The starting design is a 71-residue minibinder of two helices joined by a short loop, both lying against a largely helical surface of the Bll8277 protein from Pseudomonadota. All structures and binding effects described here are computed, and none has been measured.

Target sequence: MPYIDATGVKLYFEEAGEGHPIIFLHEFGSDSRGWKTQVRYFSRAYRCITFNARGYAPSDVPDDPTLYGWELAVNDIAAVMRGLAVEHAHLVGLSMCGYAALQFGLRYPKRASAIVAAGVGSGSAPSQQDAWSRETSILARAFIERGMDAMARRMAHGQTRIQLKYKDTRSWEEFQERLRHHSPLGMSNTMARCQGVRPPLHDLADQFSTMRTPVLLALGDEDAPCLETNLMLKAVLPNAGLWICPNTGHTINLEEPTAFNAQLDSFLAAVERGSWRRGHPEIEAESDLKLEMTCDTRTKAVARYCNTPGASQ

Starting binder sequence: SELEKLRKEAKELKAELKEVFETKWVVLQALKKNKEVSDKQIEEVEDDFEEEQNAIDKKIDKVMRKIEKLQ

Modelled complex:
């Protein structure tokens, strides 16, 4: 059976292809099926691994809230790698699990050969943190109180998903149907304990400044709440690139699968050739102050980049 | 042409929906930071925005079905 033992749970996984491992890490409310277009593309050259997070059947859905947490989600990546005899892997994570991939890079720097962090940053910017804490608490209760039919409809019609409906209605319908069939308890505990209490990425800036893992940050230009955090991450990560996809919301891999696959392919090839390099020396010179900067100082620098389109100062 | 008119109408409706989402973001961010606002009040405001969103989305669906028939 396609299961891996992790802390207190069994995790369902799928594999396709042969070669260097890529582990795809699904977003909140999705599952391994959300990577279908990437797996079809990349399995011709890579060993593609997907798994369902804890709380997402057919992975175990524990009743015990203490069996959920962002640290457990990070360690589940290591458990999947261990169970499949994978020593090093490229990690591709969307949103919630883009966050987990970045944390994995901090905790297990020798185990991640490259990281693609797509659509990360919800709730991390200092101006968003109080609202995020409250939002995740309200959503965690709502999955129980309103049920999955109502909540899947709400999330599918929300700002993060509605653009997918108009680009690829079938993919949008599949997202809503996947979420509708997930456990309300699993979704509630994931929201409360993985999303609601995770350290904001801005609070980890000093740790990221020493993480040498190659990173591709991918963001849709319509995913405005995440923009500030991606600019901060680009500024502090030593070996990161930033790609902003036009006319694209939160679920970049579904909305623009051809562009997303091309960007990942280019990034991974450069990493494997040893030619992935961060920034121009002039850009890095502007970042020389990052080792002395507080989180607030780095946020101000990022805001300056955001507020000067076309360099109109 | 009829197709050009429908595509313009769809674009205008999508722009209207985007404005609703932008307003929703600003309003809900402020309410979620205000400790004097209850969770129930926040949920009521979310429900009100959802009703407005759904009304616009229904108009978009109608226009898109007409476009699909002409293609």
């Amino acid at each position: 059976m396609p299961y891996i033992d992790a802390t207190g749970v069994k995790l369902y996984f799928e594999e396709a292809g042969e070669g260097h491992p890529i582990i795809f890490l699904h977003e909140f409310g999705s599952d391994s099926r959300g990577w279908k277009t990437q797996v079809r593309y990349f399995s011709r050259a890579y060993r593609c691994i997907t798994f369902n997070a804890r709380g997402y059947a057919p992975s175990d859905v524990p009743d015990d809230p203490t069996l959920y947490g962002w640290e457990l989600a990070v360690n589940d990546i290591a458990a999947v790698m261990r169970g499949l005899a994978v020593e090093h892997a490229h990690l591709v994570g969307l949103s919630m699990c883009g966050y987990a991939a970045l944390q994995f890079g901090l905790r297990y720097p020798k185990r991640a050969s490259a990281i693609v962090a797509a659509g990360v940053g919800s709730g991390s910017a200092p101006s968003q943190q109080d609202a995020w804490s409250r939002e995740t608490s309200i959503l965690a209760r709502a999955f129980i109180e309103r049920g999955m039919d109502a909540m899947a409809r709400r999330m599918a019609h929300g700002q993060t998903r509605i653009q997918l409906k108009y680009k690829d209605t079938r993919s949008w319908e599949e997202f809503q149907e996947r979420l509708r069939h997930h456990s309300p308890l699993g979704m509630s505990n994931t929201m409360a304990r993985c999303q609601g209490v995770r350290p904001p990425l801005h609070d980890l800036a000093d740790q990221f400044s020493t993480m040498r893992t190659p990173v591709l940050l991918a963001l849709g230009d319509e995913d405005a709440p995440c923009l500030e955090t991606n600019l901060m991450l680009k500024a502090v990560l030593p070996n990161a690139g930033l790609w902003i996809c036009p006319n694209t919301g939160h679920t970049i891999n579904l909305e623009e699968p051809t562009a997303f696959n091309a960007q990942l392919d280019s990034f991974l090839a450069a990493v494997e050739r040893g030619s992935w390099r961060r920034g121009h020396p002039e850009i890095e010179a502007e970042s020389d102050l990052k080792l002395e900067m507080t989180c607030d100082t780095r946020t101000k620098a990022v805001a300056r980049y955001c507020n000067t389109p076309g360099a109109s100062q | 042409s009829e197709l050009e008119k429908l595509r313009k109408e769809a674009k205008e409706l999508k722009a209207e929906l985007k404005e609703v989402f932008e307003t929703k973001w600003v309003v809900l961010q402020a309410l979620k930071k205000n400790k004097e606002v209850s969770d129930k009040q926040i949920e009521e405001v979310e429900d009100d925005f959802e009703e407005e969103q759904n009304a616009i989305d229904k108009k978009i669906d109608k226009v898109m079905r007409k476009i699909e028939k002409l293609q």

The binder's first helix rests F21 on target residues G158, Q159 and I162, and W25 on target Q128 and P225. Its loop forms backbone hydrogen bonds with target R134, while its second helix presents a row of acidic side chains to target R134, R141, R146, R154 and K165. Each mutant is compared with the template, meaning the best design so far. Residues numbered up to 71 belong to the binder unless stated otherwise, and higher numbers belong to the target.

## Mutant 1: F21 and W25

With F21→H and W25→N in the first helix, the design ranks far lower than the start. No reliable binding arrangement emerges, so the new side chains have no contacts to inspect. Exchanging two large aromatic groups for smaller, polar ones probably removes important packing, but their effects cannot be separated.

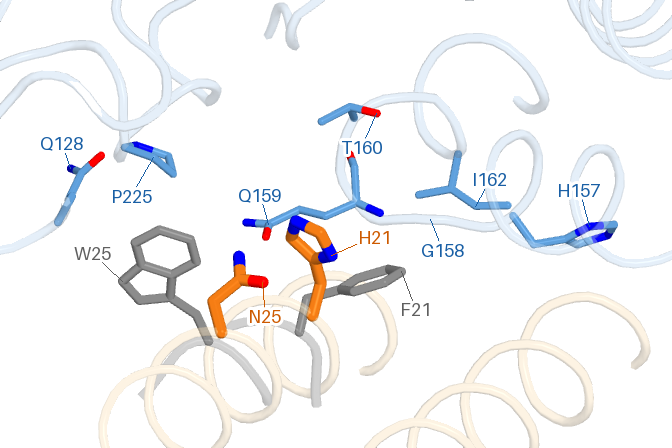
F21→H and W25→N are overlaid on the earlier pose near target Q128, Q159, I162 and P225, with old side chains gray, new ones orange and target residues blue. Throughout, dashed lines are the polar contacts of just the one model drawn; the discussion ignores those that don't recur across predictions.

## Mutant 2: W25

W25→R alone leaves predicted affinity about the same and is not adopted. Where tryptophan packs on Q128 and P225, arginine only grazes Q159 and P225, and the salt bridge from binder E46 to R154 also disappears. The indole's packing therefore seems dispensable.

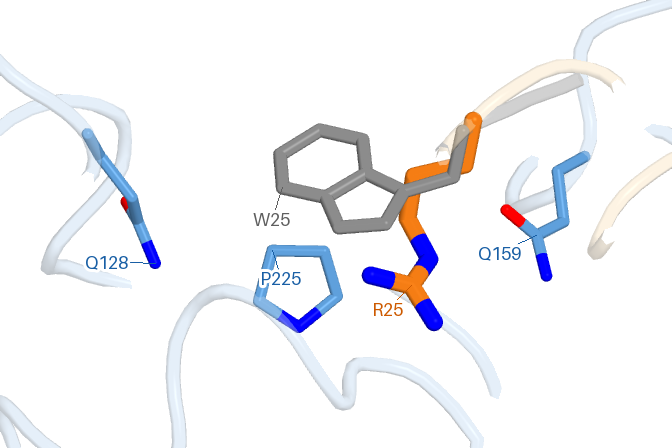
W25→R is shown beside target Q128, Q159 and P225.

## Mutant 3: K32

K32→I, near the end of the first helix, ranks about level with the start, which remains the template. Isoleucine retains the lysine's packing on A131, R134 and E135, loses its salt bridge to E135, and gains a backbone hydrogen bond to R134. Elsewhere, E43 acquires a salt bridge to R154 while K18 loses one to E222, so gains and losses may cancel.

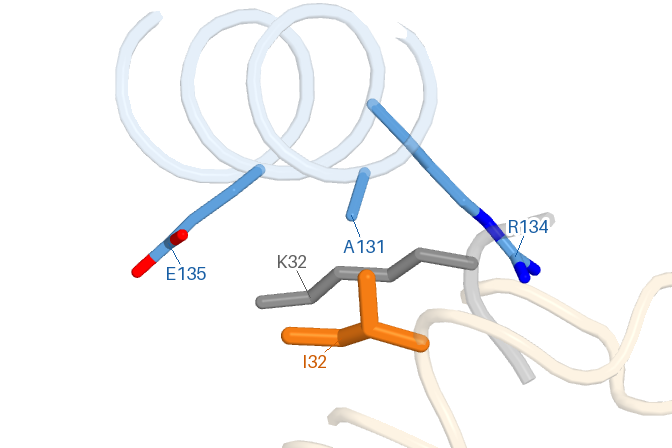
K32→I is shown with target A131, R134 and E135.

## Mutant 4: F21 and V37

Combining F21→V with V37→D in the loop gives a design predicted to bind far worse. It cannot be placed on the target with confidence. Valine may be too short to cover G158, Q159 and I162 as phenylalanine does, and aspartate could disturb the loop where the V37 backbone bonds to R134. Either change could be responsible.

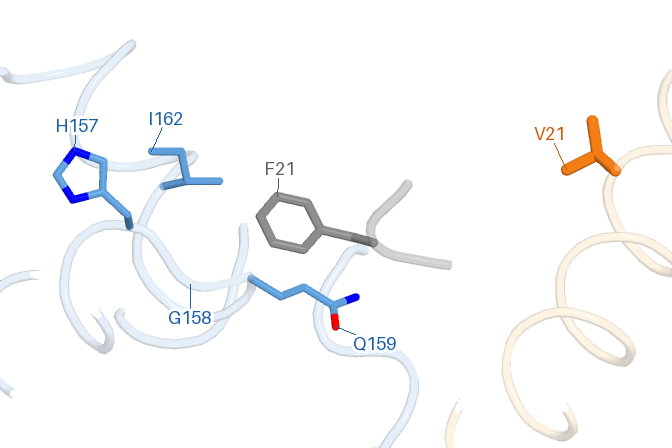
F21→V is superimposed on the earlier pose beside target H157, G158, Q159 and I162.

## Mutant 5: K33

K33→R, at the end of the first helix, ranks higher and becomes the template. The lysine donates a hydrogen bond to the backbone of S127, whereas arginine only brushes S127, D130 and A131. The packing of L17 on Y166 and the E46 salt bridge to R154 are also lost. A broad guanidinium group may suit the neighbourhood of acidic D130, but these contacts do not explain the gain.

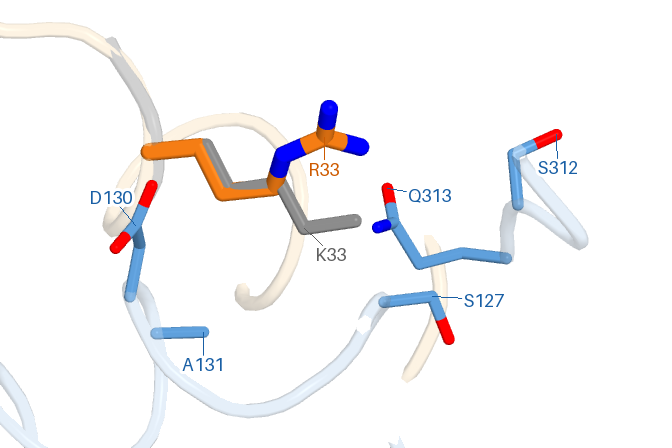
K33→R appears with target S127, D130 and A131.

## Mutant 6: K32

On the template carrying R33, K32→I lowers predicted affinity. Isoleucine keeps the backbone hydrogen bond to R134 and packs on R134 and E135, but gives up both the A131 contact and the E135 salt bridge. The distant salt bridges from K18 to E222 and D61 to K165 vanish too. Since this change is neutral in the starting design, its effect appears to depend on the surrounding sequence.

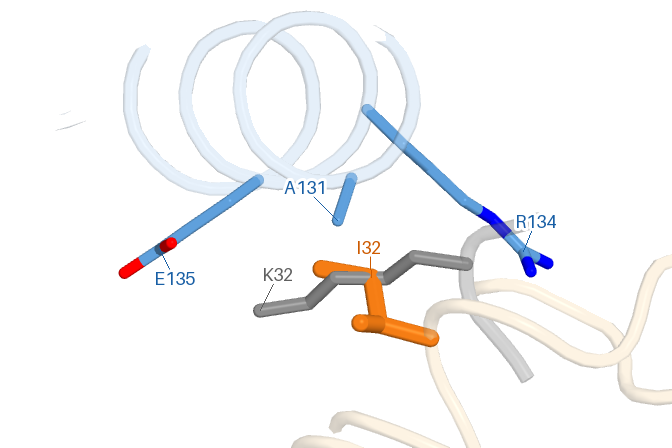
K32→I is drawn against target A131, R134 and E135.

## Mutant 7: W25 and K32

Together, W25→R and K32→I leave the ranking essentially unchanged, and the template stays. R25 makes only glancing contact with P225, in place of the tryptophan's packing. I32 loses the salt bridge but holds A131, R134 and E135. Nearby, Q29 now hydrogen bonds to E135 and R33 forms a salt bridge with D130, which may offset the losses.

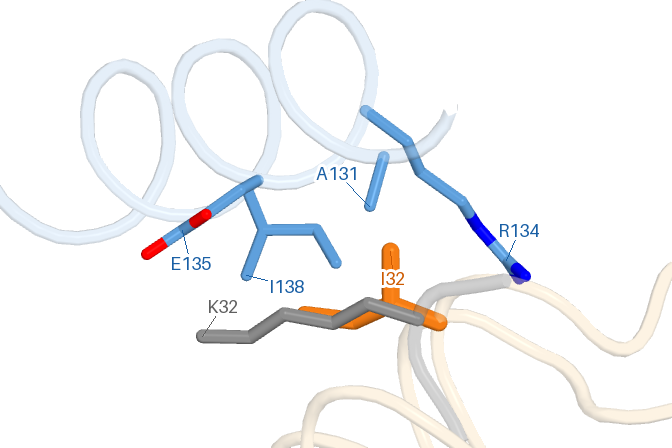
The K32→I change of this pair is shown with target A131, R134, E135 and I138.

## Mutant 8: K32 and E36

The modelled interface deteriorates when K32→I is paired with E36→K. Loop position 36 has no lasting contact with the target as either residue. I32 again lacks the A131 contact and the E135 salt bridge, and K18 again loses its pairing with E222. The resemblance to mutant 6 suggests that a lysine in the loop cannot replace the one removed from the helix.

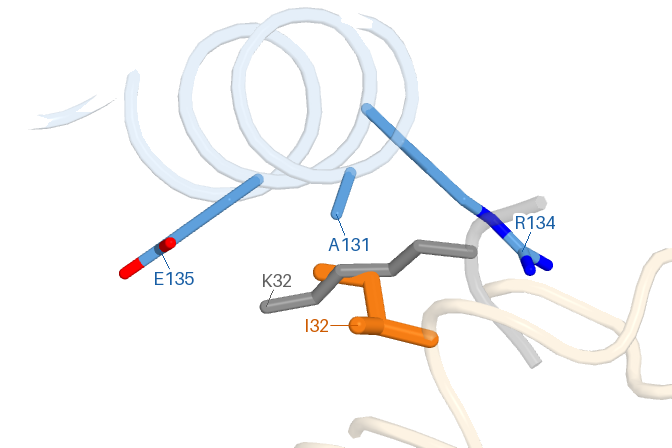
K32→I is seen alongside target A131, R134 and E135.

## Mutant 9: K11 and W25

Predicted affinity is far lower with K11→A and W25→Y, both in the first helix. Position 11 makes no consistent target contact before or after. Tyrosine keeps the packing on P225 but not Q128, while E43 loses its salt bridge to R146 and E50 its packing on R154. Because arginine is tolerated at position 25 with even less contact, reduced packing there hardly explains so large a drop, and a contribution from K11→A remains possible.

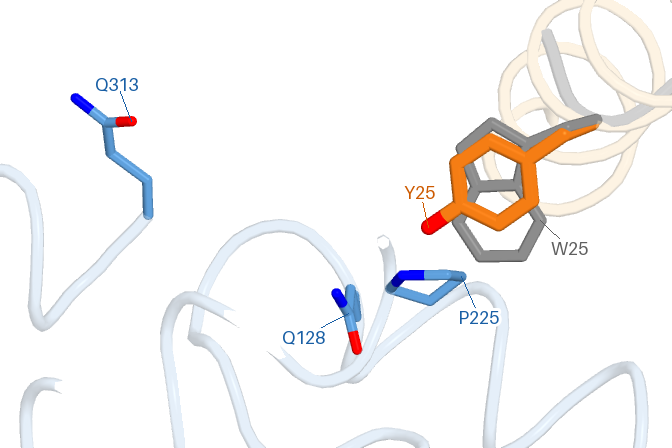
W25→Y is shown near target Q128, P225 and Q313.

## Mutant 10: L31

L31→D is predicted to bind about as well as the template and is not carried forward. Leucine and aspartate alike only skim R134 from this position late in the first helix. Tolerance of such different chemistry suggests that the side chain is peripheral to the interface.

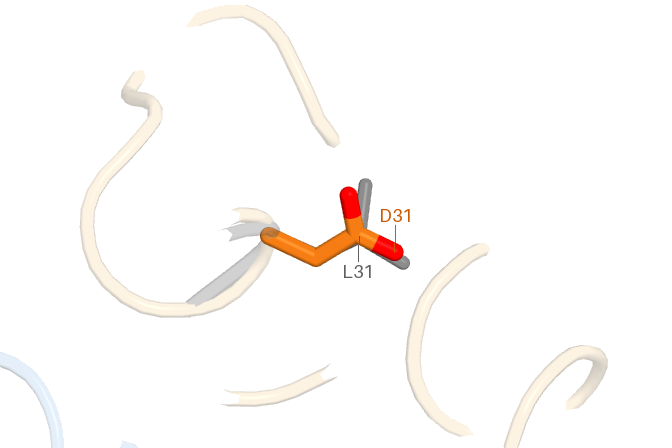
L31→D is shown with no target residue near enough to draw.

## Mutant 11: F21 and D47

The design with F21→Q and D47→R, one change in each helix, ranks far lower. Its position on the target is uncertain. Glutamine removes the aromatic ring that lies on G158, Q159 and I162, and arginine puts a positive charge where D47 pairs with R146 and R154. Both are plausible liabilities, and neither is isolated here.

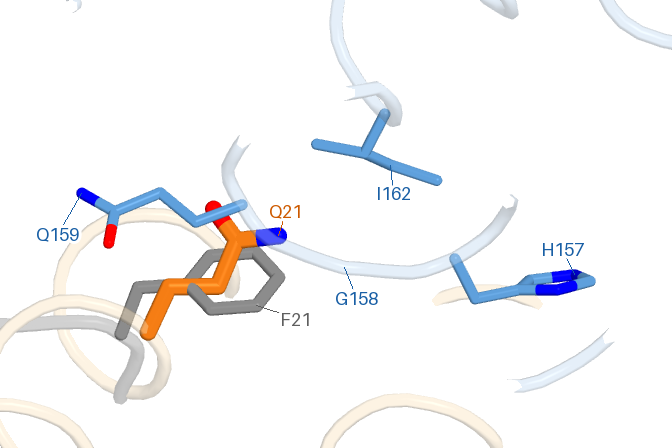
F21→Q is laid onto the earlier pose with target H157, G158, Q159 and I162.

## Mutant 12: E50 and Q53

E50→F and Q53→Y, midway along the second helix, make little difference to predicted affinity, so neither is kept. Phenylalanine forfeits the salt bridge to R154 but still packs on that residue and also reaches H157. Tyrosine turns the glutamine's faint contact with H157 into packing. The added aromatic contact may compensate for the missing charge pair.

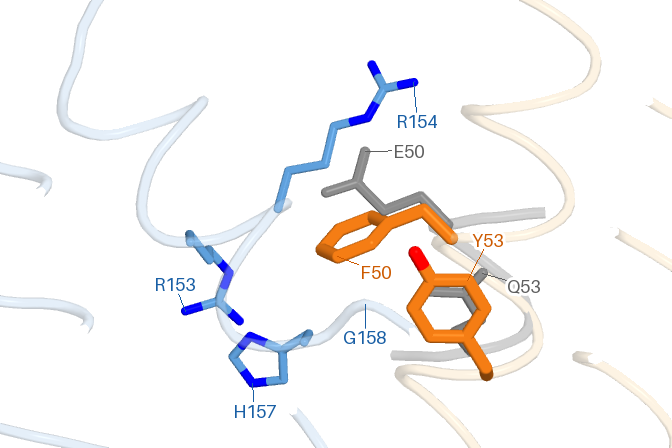
E50→F and Q53→Y are shown with target R153, R154, H157 and G158.

## Mutant 13: D57

D57→I, in the second helix, is predicted to bind far worse. The aspartate forms a salt bridge with K165 and a hydrogen bond with Y166, neither of which an isoleucine side chain can supply. The binder adopts a different pose, with I57 on E177 and H181. In this template, the polar contacts may help set the binder's position.

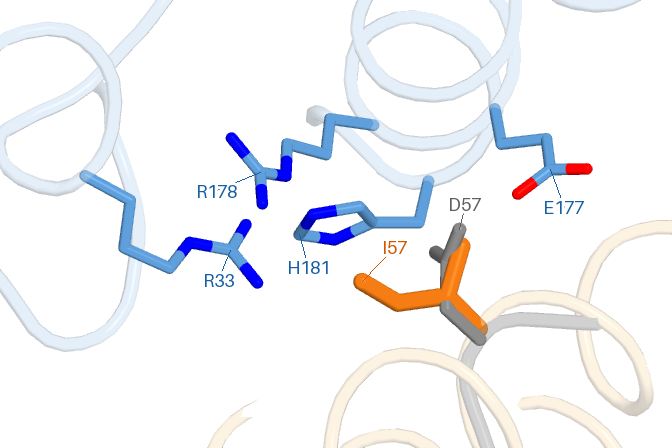
D57→I is shown with the old binder laid onto the new pose, near the target's own R33, E177, R178 and H181.

## Mutant 14: E50

Shortening a second-helix side chain with E50→D lowers the rank. Aspartate preserves the salt bridge to R154 but no longer packs against it. Taken with mutant 12, where phenylalanine keeps that packing without a charge, this suggests that reach and surface contact matter at position 50.

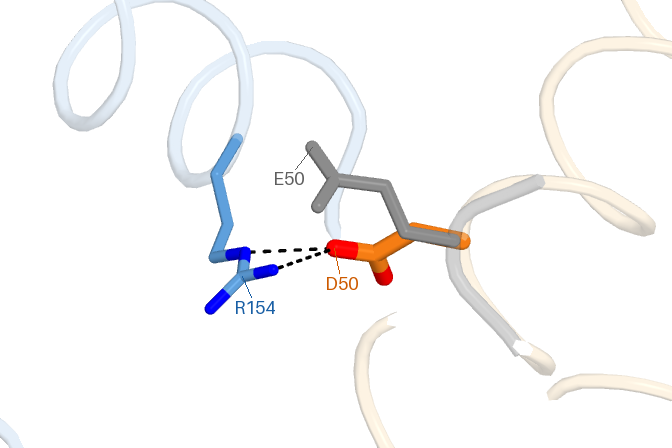
E50→D is drawn beside target R154.

## Mutant 15: R33 and E46

With R33→E and E46→Q, the modelled interface deteriorates sharply. The binder shifts, although both positions make only light contacts before and after: residue 33 stays near S127 and A131 but leaves D130, and residue 46, in the second helix, stays near R154. Repulsion between E33 and D130 is one possible cause, and weaker attraction to R154 is another.

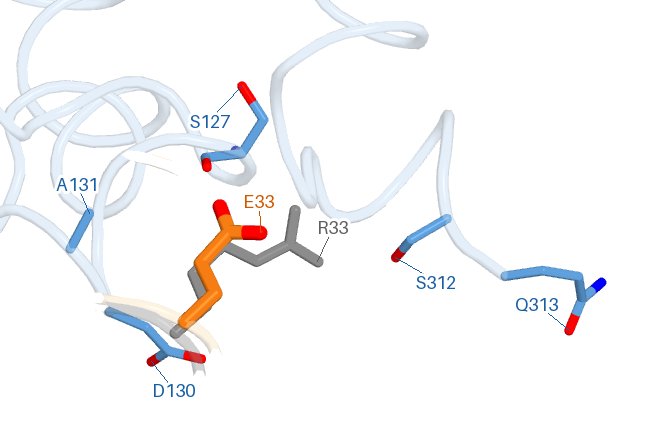
R33→E appears with target S127, D130 and A131.

## Mutant 16: K40

K40→E, early in the second helix, ranks far lower. Neither side chain engages the target steadily, yet the binder moves and K32 loses its backbone hydrogen bond to R134. Direct contacts do not account for this, though another negative charge in an already acidic helix might unsettle the region next to the loop.

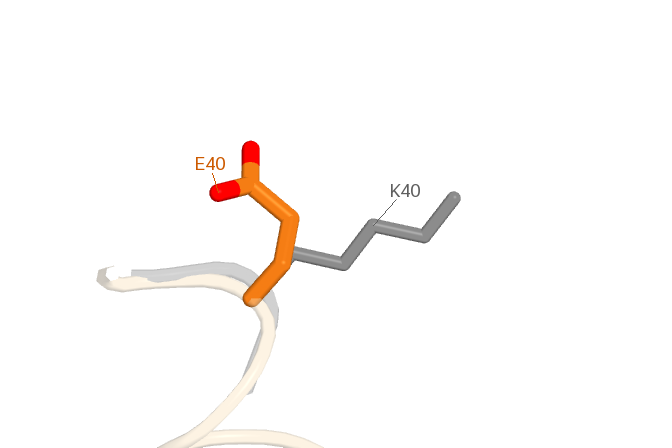
K40→E is shown without target residues, as none lies close enough.

## Mutant 17: K32 and D57

Combining K32→I with D57→I raises predicted affinity, and both changes are kept. I57 trades the polar contacts with K165 and Y166 for packing on H157 and I162, within the original site. I32 loses its salt bridge but retains the packing on A131, R134 and E135 and the backbone hydrogen bond. As in mutant 7, Q29 bonds to E135 and R33 pairs with D130, although W25 no longer packs on P225, nor I42 on R134.

Each change alone ranks lower on this same template, so the benefit belongs to the pair. The rearranged contacts near the loop may hold the binder where I57 can find a suitable nonpolar surface.

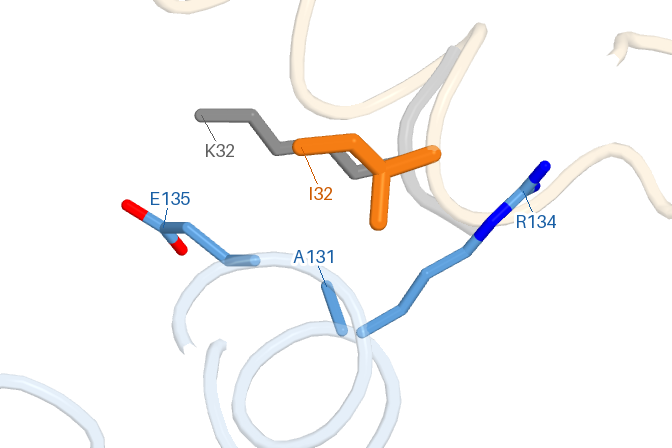
The K32→I change is shown against target A131, R134 and E135.

## The resulting design

The best design overall is mutant 17, which carries K32→I, K33→R and D57→I. It ranks far higher than the start, and its interface is predicted with confidence.

Final binder sequence: SELEKLRKEAKELKAELKEVFETKWVVLQALIRNKEVSDKQIEEVEDDFEEEQNAIIKKIDKVMRKIEKLQ

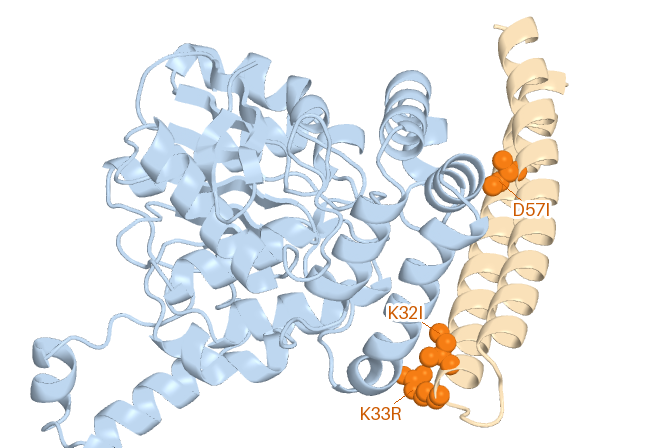
The whole final complex shows the target in pale blue, the binder in pale orange and the side chains that differ from the start as orange spheres.

The predictions favor a binder that meets this target's basic residues with acidic ones: D39 against R134 and R141, E43 and D47 against R146, D47 and E50 against R154, and D61 against K165. Position 50 appears to need enough length to pack on R154. The backbone at positions 32, 34 and 37 holds R134, and arginine is preferred at 33, beside D130. Phenylalanine at 21 covers G158, Q159 and I162, and every mutant lacking it ranks far lower, although each also carries a second change. Isoleucines at 32 and 57 are favored together, the first on A131, R134 and E135 and the second on H157 and I162.

There is room for arginine at 25 and aspartate at 31. The predictions argue against smaller or polar replacements for F21, a shortened side chain at 50, either isoleucine alone alongside R33, and charge reversal at 40, even though that position has no steady target contact. Charge reversals at 33 and 47, seen only with other changes, are probably also best avoided.